The target was an antirestriction protein from Enterobacter hormaechei, and the sequence used may represent a single domain of it.

Target sequence: MSAENQTYIKPVATAFGTTKEEFYSWLFGDYALKASVMTHRLMQVMCKEYCGDVTWQGYMVFEDCGFICPKCDQSFKLEWPLNYYSGRVSPQAAGIIVTIFVMQHCFETAVEYAHNEFACRMMEAMDKLKDYAGTLPERGEIFKAIN

The starting design was a 71-residue minibinder: SKEEREARHEAERVGMADLANGLFRAIDISGRELGMSKEEIRALKRQALEGVLEMKKKMLEAHKAEDAAND

Predicted complex (target, then binder):
Amino acid sequence: MSAENQTYIKPVATAFGTTKEEFYSWLFGDYALKASVMTHRLMQVMCKEYCGDVTWQGYMVFEDCGFICPKCDQSFKLEWPLNYYSGRVSPQAAGIIVTIFVMQHCFETAVEYAHNEFACRMMEAMDKLKDYAGTLPERGEIFKAIN
Amino acid sequence: SKEEREARHEAERVGMADLANGLFRAIDISGRELGMSKEEIRALKRQALEGVLEMKKKMLEAHKAEDAAND
Repeated sequence: MSAENQTYIKPVATAFGTTKEEFYSWLFGDYALKASVMTHRLMQVMCKEYCGDVTWQGYMVFEDCGFICPKCDQSFKLEWPLNYYSGRVSPQAAGIIVTIFVMQHCFETAVEYAHNEFACRMMEAMDKLKDYAGTLPERGEIFKAIN
Repeated sequence: SKEEREARHEAERVGMADLANGLFRAIDISGRELGMSKEEIRALKRQALEGVLEMKKKMLEAHKAEDAAND
């Protein structure tokens, strides 16, 4: 057992910035616009209830990783047939799921264009976000959706 | 044919990301079974990714050379 596993303080998500643009620029850099558009499109594809007229709030975890999610009290029924997933989740879980999918796509694009540093950044960010997700009550739903 | 060559090149380009994803899954499974820290596992993934990206670079060079030789 590593010392990290024995002494690790559970991570806390803290609000990052006041606009979604600040979040995307911080985490996705040159891919910010792509990430923003994909977040919205994935929510539309995965969730028929998603109206697109909600505020999104970015969150930082581990200083170099984060996620963005709807700032509302609504739950979301997500369907992702590629992983045989159908489930109802909180805005936080929905946001984490979508953020991981966006990171994965940005990673694949970065590999395609040999944007090596950014590909590595996306791989590490996805890992850290999955680590954070594993500490949440909704971890079962999140991992079913992204698997 | 040129069409067959381009289809193979495209499949190979797409396959590099799939190769990396497969390596990451294998590293995750083995690292957890061996009790490795998250940071140790991440370092192995970084090394694997660097290897895949080097293969990608060499593959793109080979595709370009093959196209030049046949077009």

The site was a mostly helical stretch of the target running from Q104 to D131. It combined nonpolar residues, including F107, V111, A119, C120 and M123, with the acidic residues E108, E112, E124, D127 and D131. The binder faced it with two helices, referred to here as helix 1 and helix 2. All structures were computed, and every effect on binding described below is a prediction drawn from them, not a measurement. Each step applied one or more replacements to the running best, which at first was the starting design.

## Step 1: position 46

With R replaced by E at position 46, the binder was predicted to bind far worse. In the starting design, R46 of helix 2 lay against target C120 and formed a salt bridge with target E124. The variant could not be placed on the target with confidence, so its contacts were unknown. Reversing the charge would put one carboxylate beside another, and repulsion from E124 was a plausible cause. The replacement was dropped.

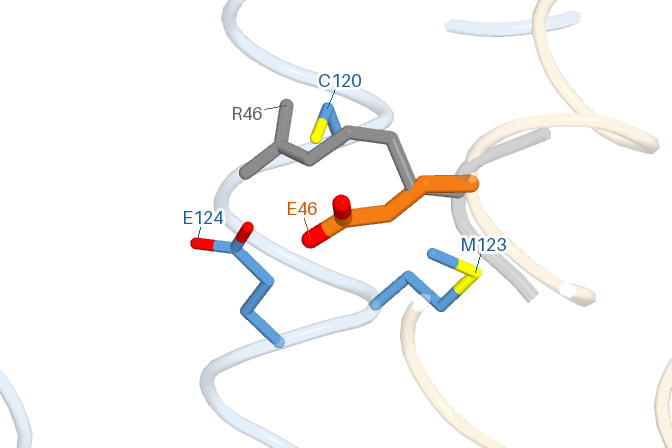
R to E at position 46 near target C120, M123 and E124, with the old side chain in gray, the new one in orange and target residues in blue. In every panel, a dashed line is a polar contact in that particular model; the text follows the consensus of the predictions, so the two can differ.

## Step 2: position 17

Replacing A with E at position 17 sent computed binding sharply down. Binder A17, on helix 1, had rested against target E108, and no reliable pose emerged for the variant. Alanine takes up little room and carries no charge, whereas glutamate would bring both bulk and a negative charge up against an acidic residue. Either could have been responsible, and A17 was kept.

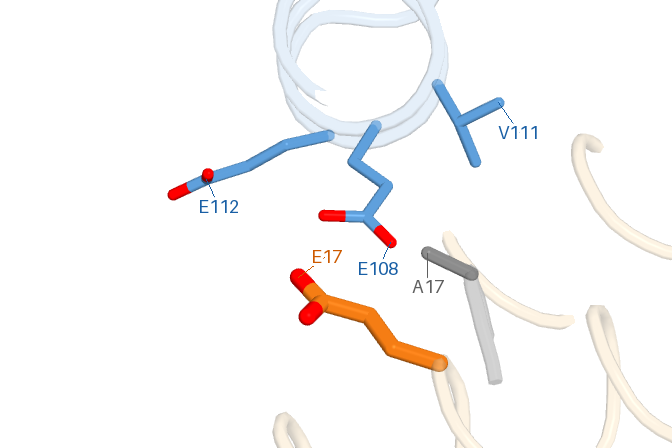
A to E at position 17, shown with target E108, V111 and E112.

## Step 3: position 46

The variant with R to Y at position 46 underperformed in silico, though less severely than the glutamate variant. Its binding mode was uncertain. Tyrosine could not reproduce the salt bridge to target E124, and its rigid ring may have fitted poorly where arginine had lain along C120. The milder penalty was consistent with a neutral side chain escaping the repulsion an acid would meet. The starting design remained the running best.

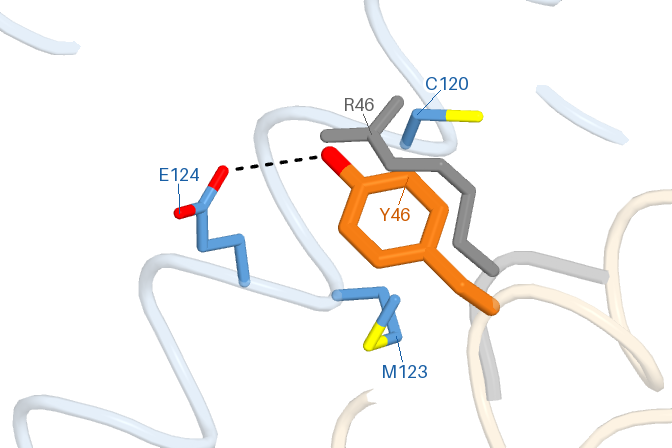
R to Y at position 46, shown with target C120, M123 and E124.

## Step 4: positions 39 and 45

Two replacements, E to S at position 39 and K to Y at position 45, were together predicted to weaken binding greatly. Binder E39 had made no consistent contact with the target. K45 had used both parts of its side chain, laying its carbon stem against target M123 and D127 and pairing its charged tip with D127. The model gave no dependable arrangement for the variant. Loss of the lysine seemed the likelier cause, but the two replacements were not tested separately, and neither was retained.

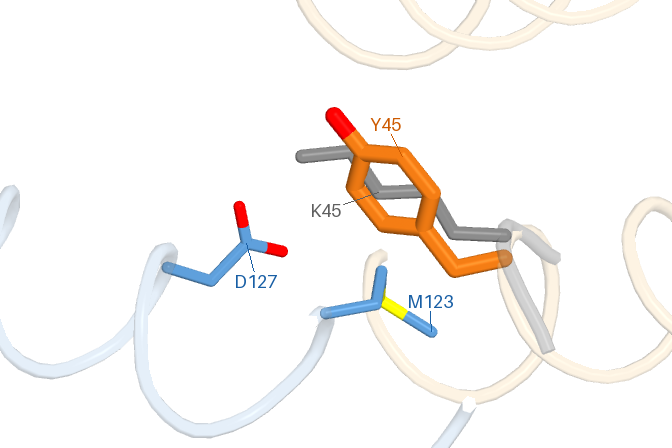
K to Y at position 45 near target M123 and D127, with the variant laid onto the earlier design's pose.

## Step 5: position 49

Computed binding fell steeply when L was replaced by N at position 49. Binder L49 had sat in the nonpolar middle of the site, against target F107, A119 and C120, and the variant had no well-defined pose. Asparagine is not much smaller than leucine, but burying its amide costs hydrogen bonds to water that a nonpolar patch cannot repay. This probably explained the loss, and leucine stayed.

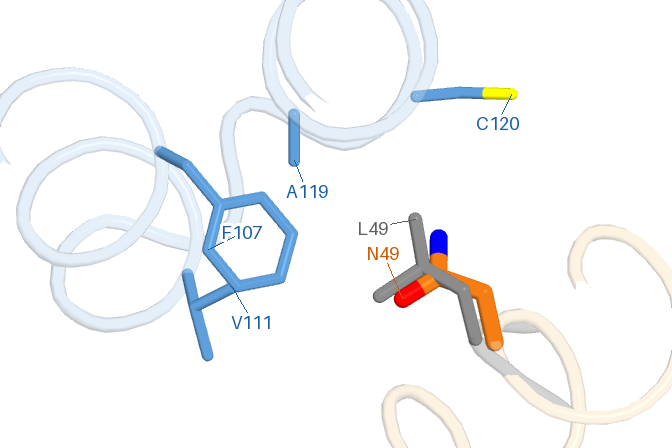
L to N at position 49 near target F107, V111, A119 and C120, with the variant overlaid on the earlier design's pose.

## Step 6: positions 38 and 53

A design carrying K to N at position 38 and L to K at position 53 underperformed badly in silico. Binder K38 had formed a salt bridge with target D131 at one end of the site, while L53 had covered target V111 and N116 toward the other. How the variant would dock was unresolved. It gave up a charge pair and also put a charged group where leucine had met a partly nonpolar surface. The penalty could not be assigned to either replacement, and both were discarded.

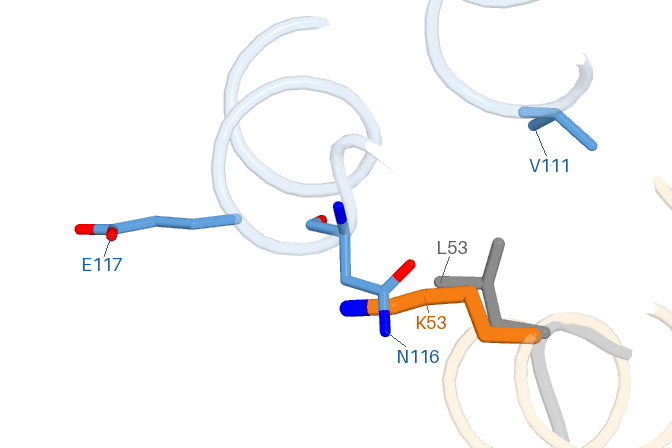
L to K at position 53 near target V111, N116 and E117, with the variant placed in the earlier design's pose.

## Step 7: positions 21 and 39

With N to R at position 21 and E to D at position 39, the binder was predicted to bind worse. Binder N21 had been hydrogen-bonded to target Q104, whereas E39 had no steady partner on the target. The variant's placement was unreliable. Arginine may have been too long for a bond made by a short amide, although aspartate, which favors helices less than glutamate does, could also have contributed. The running best was unchanged.

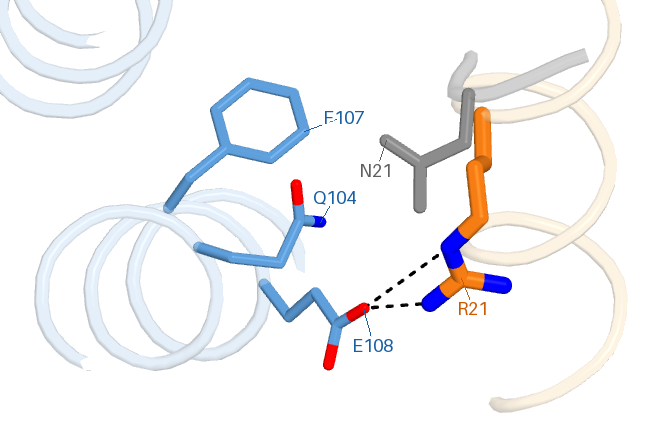
N to R at position 21, shown with target Q104, F107 and E108.

## Step 8: positions 25 and 45

Combining R to E at position 25 with K to L at position 45 lowered computed binding by a wide margin. Binder R25 had only grazed target N147, and the variant yielded no trustworthy pose. Leucine at position 45 might still have met target M123, but it could not pair with D127. Both variants lacking K45 thus fared badly, which suggested that its charge mattered. Each carried a second replacement, however, and here that one made the binder more negative against an acidic site. The pair was not carried forward.

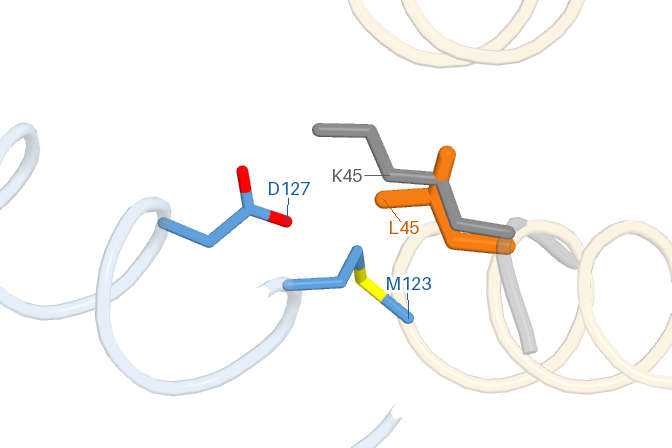
K to L at position 45 near target M123 and D127, with the variant superposed on the earlier design's pose.

## Step 9: position 42

Replacing R with Q at position 42 was predicted to weaken binding. Binder R42 had stretched along target E124 and K128 and formed a salt bridge with D131. No new contacts could be assigned with confidence. Glutamine is shorter and neutral, so it may have covered less of this surface as well as losing the charge pair. R42 was retained.

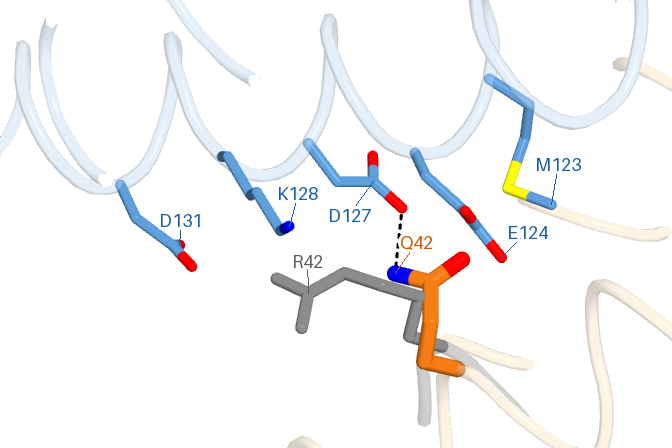
R to Q at position 42, shown with target M123, E124, D127, K128 and D131.

## Step 10: position 42

R to K at position 42 produced a large drop in computed binding, again without a reliable pose. Lysine kept the positive charge yet fared worse than glutamine, so charge alone could not account for what arginine supplied. The broad, flat end of arginine may have suited the surface around target E124, K128 and D131 better than a small amine did. The available contacts did not explain the size of the drop, and the replacement was rejected.

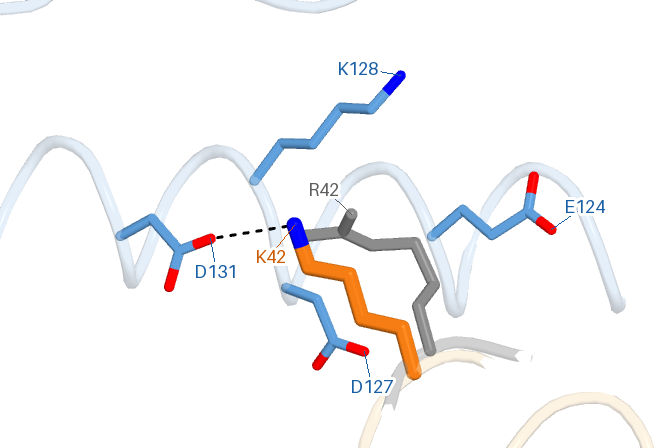
R to K at position 42, shown with target E124, D127, K128 and D131.

## Step 11: positions 14 and 47

The variant with V to N at position 14 and Q to K at position 47 outperformed the running best in silico. Neither original residue had touched the target consistently. Afterward, binder N14 made glancing contact with target E112, and K47 still had no steady partner. An amide can donate a hydrogen bond to glutamate, and an added positive charge could favor an acidic site from a distance, but such sparse contacts did not establish the source of the gain. Both replacements entered the running best.

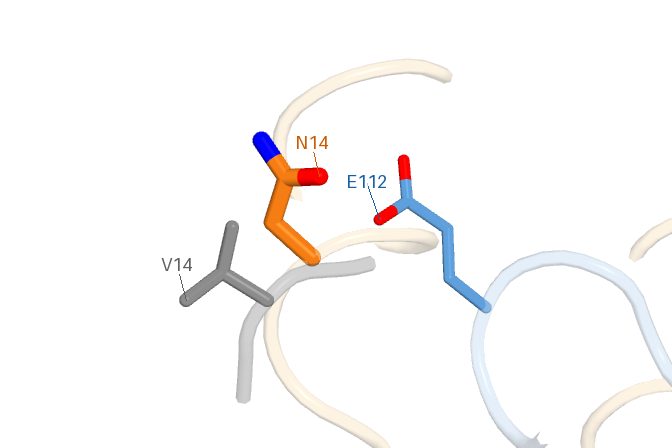
V to N at position 14, shown with target E112.

## Step 12: position 24

Computed binding went up when F was replaced by L at position 24. The leucine, on helix 1, lay against target F107 and M123 just as the phenylalanine had, and binder L49 gained a contact with M123. A smaller, more flexible side chain may have let the two helices settle more closely over the nonpolar patch. L24 was carried forward.

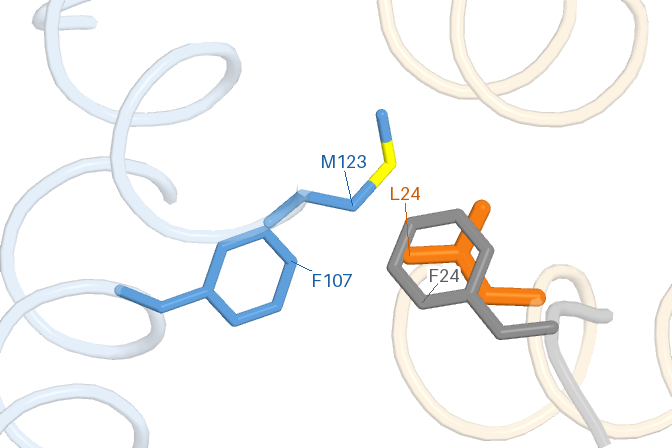
F to L at position 24, shown with target F107 and M123.

## Step 13: position 56

With K replaced by S at position 56, the binder was predicted to bind far better. In the running best, K56 had lain against target E112, formed a salt bridge with it and hydrogen-bonded to its backbone. S56 gave up the salt bridge and bonded to the backbone of both V111 and E112. Meanwhile, binder R13 came to rest against target E112 and Y113 and made a hydrogen bond to Y113.

The short hydroxyl side chain appeared well suited to the exposed backbone here, and removing the long lysine may have made room for R13. A salt bridge was therefore not necessarily the best use of a position beside an acid. This variant became the running best.

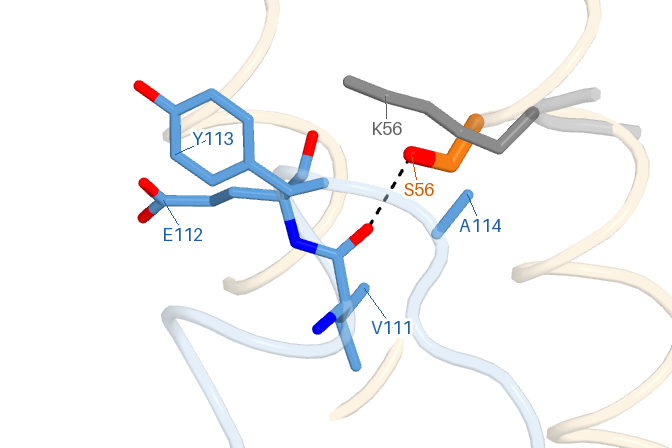
K to S at position 56, shown with target V111, E112, Y113 and A114.

## Step 14: positions 42 and 46

R to Y at position 42, together with R to P at position 46, left computed binding about the same. In the running best, R42 had formed salt bridges with target D127 and D131, and R46 with E124. Y42 instead lay across D127 and D131 and hydrogen-bonded to D131, while P46 only brushed M123. Binder L53 lost its contact with target A114.

This tolerance was notable, given the earlier losses at both positions and the tendency of proline to disrupt helices. The tyrosine may have compensated, or the replacements adopted since then may have made these salt bridges less important. Neither replacement was kept.

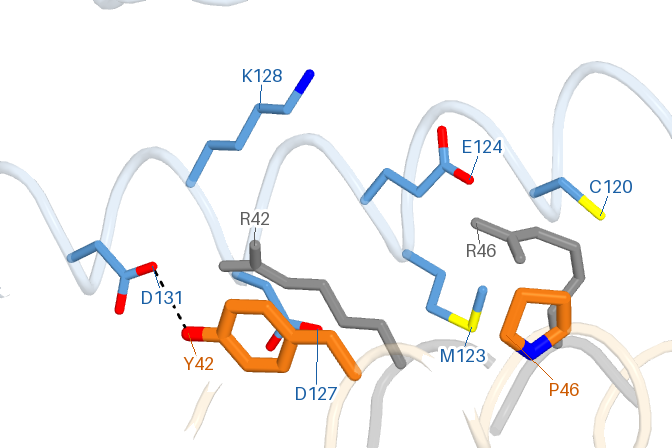
R to Y at position 42 and R to P at position 46, shown with target C120, M123, E124, D127, K128 and D131.

## Step 15: position 38

Replacing K with H at position 38 made no appreciable difference in silico. The lysine had lain against target D131 and formed a salt bridge with it, whereas the shorter, mostly neutral histidine scarcely reached it. This peripheral charge pair seemed dispensable, perhaps because binder R42 also served D131. That cast some suspicion on position 53 in step 6, although both the background and the residue at position 38 had differed there. K38 stayed.

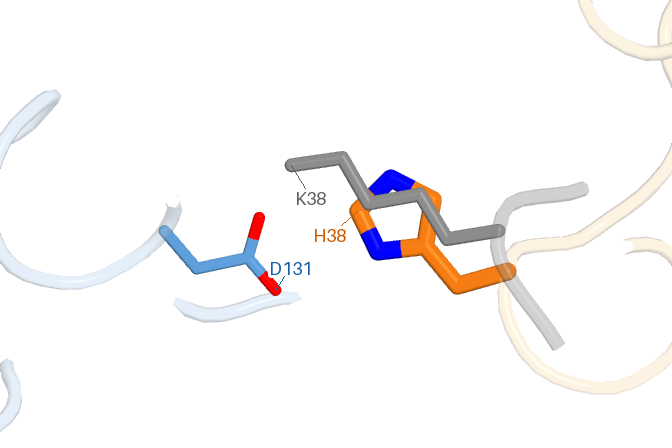
K to H at position 38, shown with target D131.

## Step 16: position 46

The variant with R to K at position 46 was predicted to bind about as well as the running best. K46 rested against target C120 without the salt bridge that arginine had made to E124. A hydrogen bond between binder N14 and target E112, present in the running best, also disappeared. As in step 14, the pairing with E124 did not appear essential in this background, and the running best was left as it was.

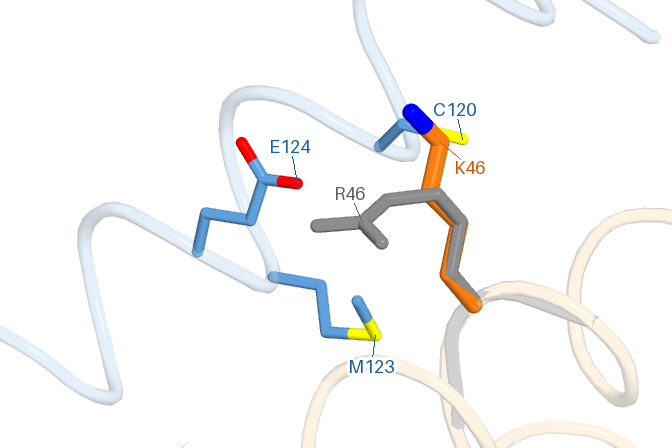
R to K at position 46, shown with target C120, M123 and E124.

## Step 17: position 42

Computed binding held roughly level with R replaced by F at position 42. The salt bridges to target D127 and D131 gave way to packing of the ring against M123 and E124. Elsewhere, binder K38 no longer lay against D131, R46 lost its salt bridge to E124, and S56 lost its bond to the E112 backbone while gaining contact with A114.

New packing may have offset the lost polar contacts. Arginine, tyrosine and phenylalanine all end in a flat group, which glutamine offers only on a smaller scale and lysine lacks. The rings were tried only in the improved background, however, so a preference for that shape remained tentative. The replacement was not adopted.

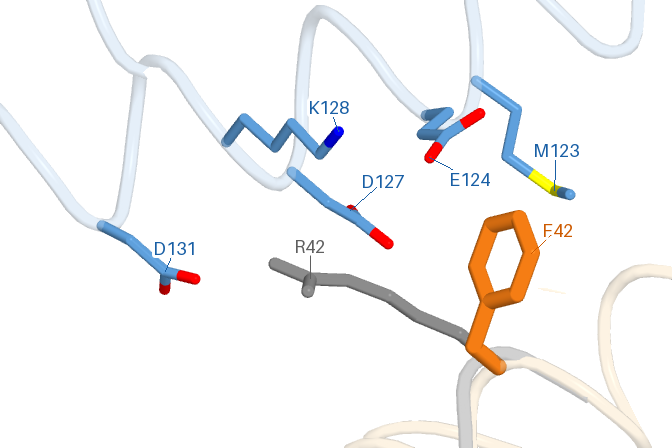
R to F at position 42, shown with target M123, E124, D127, K128 and D131.

## The final design

The best design overall came from step 13. It differed from the start by V to N at position 14, F to L at position 24, Q to K at position 47 and K to S at position 56. It was predicted to bind far better than the starting design, and its interface was modeled with confidence.

Final sequence: SKEEREARHEAERNGMADLANGLLRAIDISGRELGMSKEEIRALKRKALEGVLEMSKKMLEAHKAEDAAND

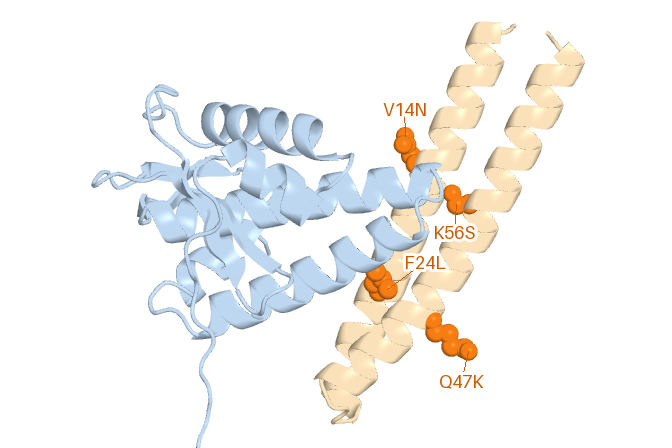
The whole final complex, with the target in pale blue, the binder in pale orange and the side chains that differ from the start as orange spheres.

## What the predictions favored

The predictions favored a nonpolar center, with binder A20, L24, L49 and L53 covering target F107, V111, A119, C120 and M123. Leucine was preferred to phenylalanine at position 24 and strongly preferred to asparagine at position 49. Lysine at position 53 was disfavored, though only tested in a pair.

Toward target E112, they favored small or polar side chains. Serine at position 56, bonded to the target backbone, gave the largest predicted gain and was accompanied by binder R13 engaging target Y113. Alanine suited position 17 beside E108. N14 and N21 supplied hydrogen bonds to E112 and to Q104 and E108, respectively, although neither position was varied alone.

Along target E124, D127 and D131, the predictions supported keeping lysine at position 45, on the evidence of paired replacements, and arginine or possibly an aromatic ring at position 42. The salt bridges from positions 38, 42 and 46 could be lost from the improved design with little computed cost. The replacements to avoid were acids facing target acids at positions 17 and 46, a polar side chain at position 49 and, at least in the starting background, tyrosine at position 46 and glutamine or lysine at position 42.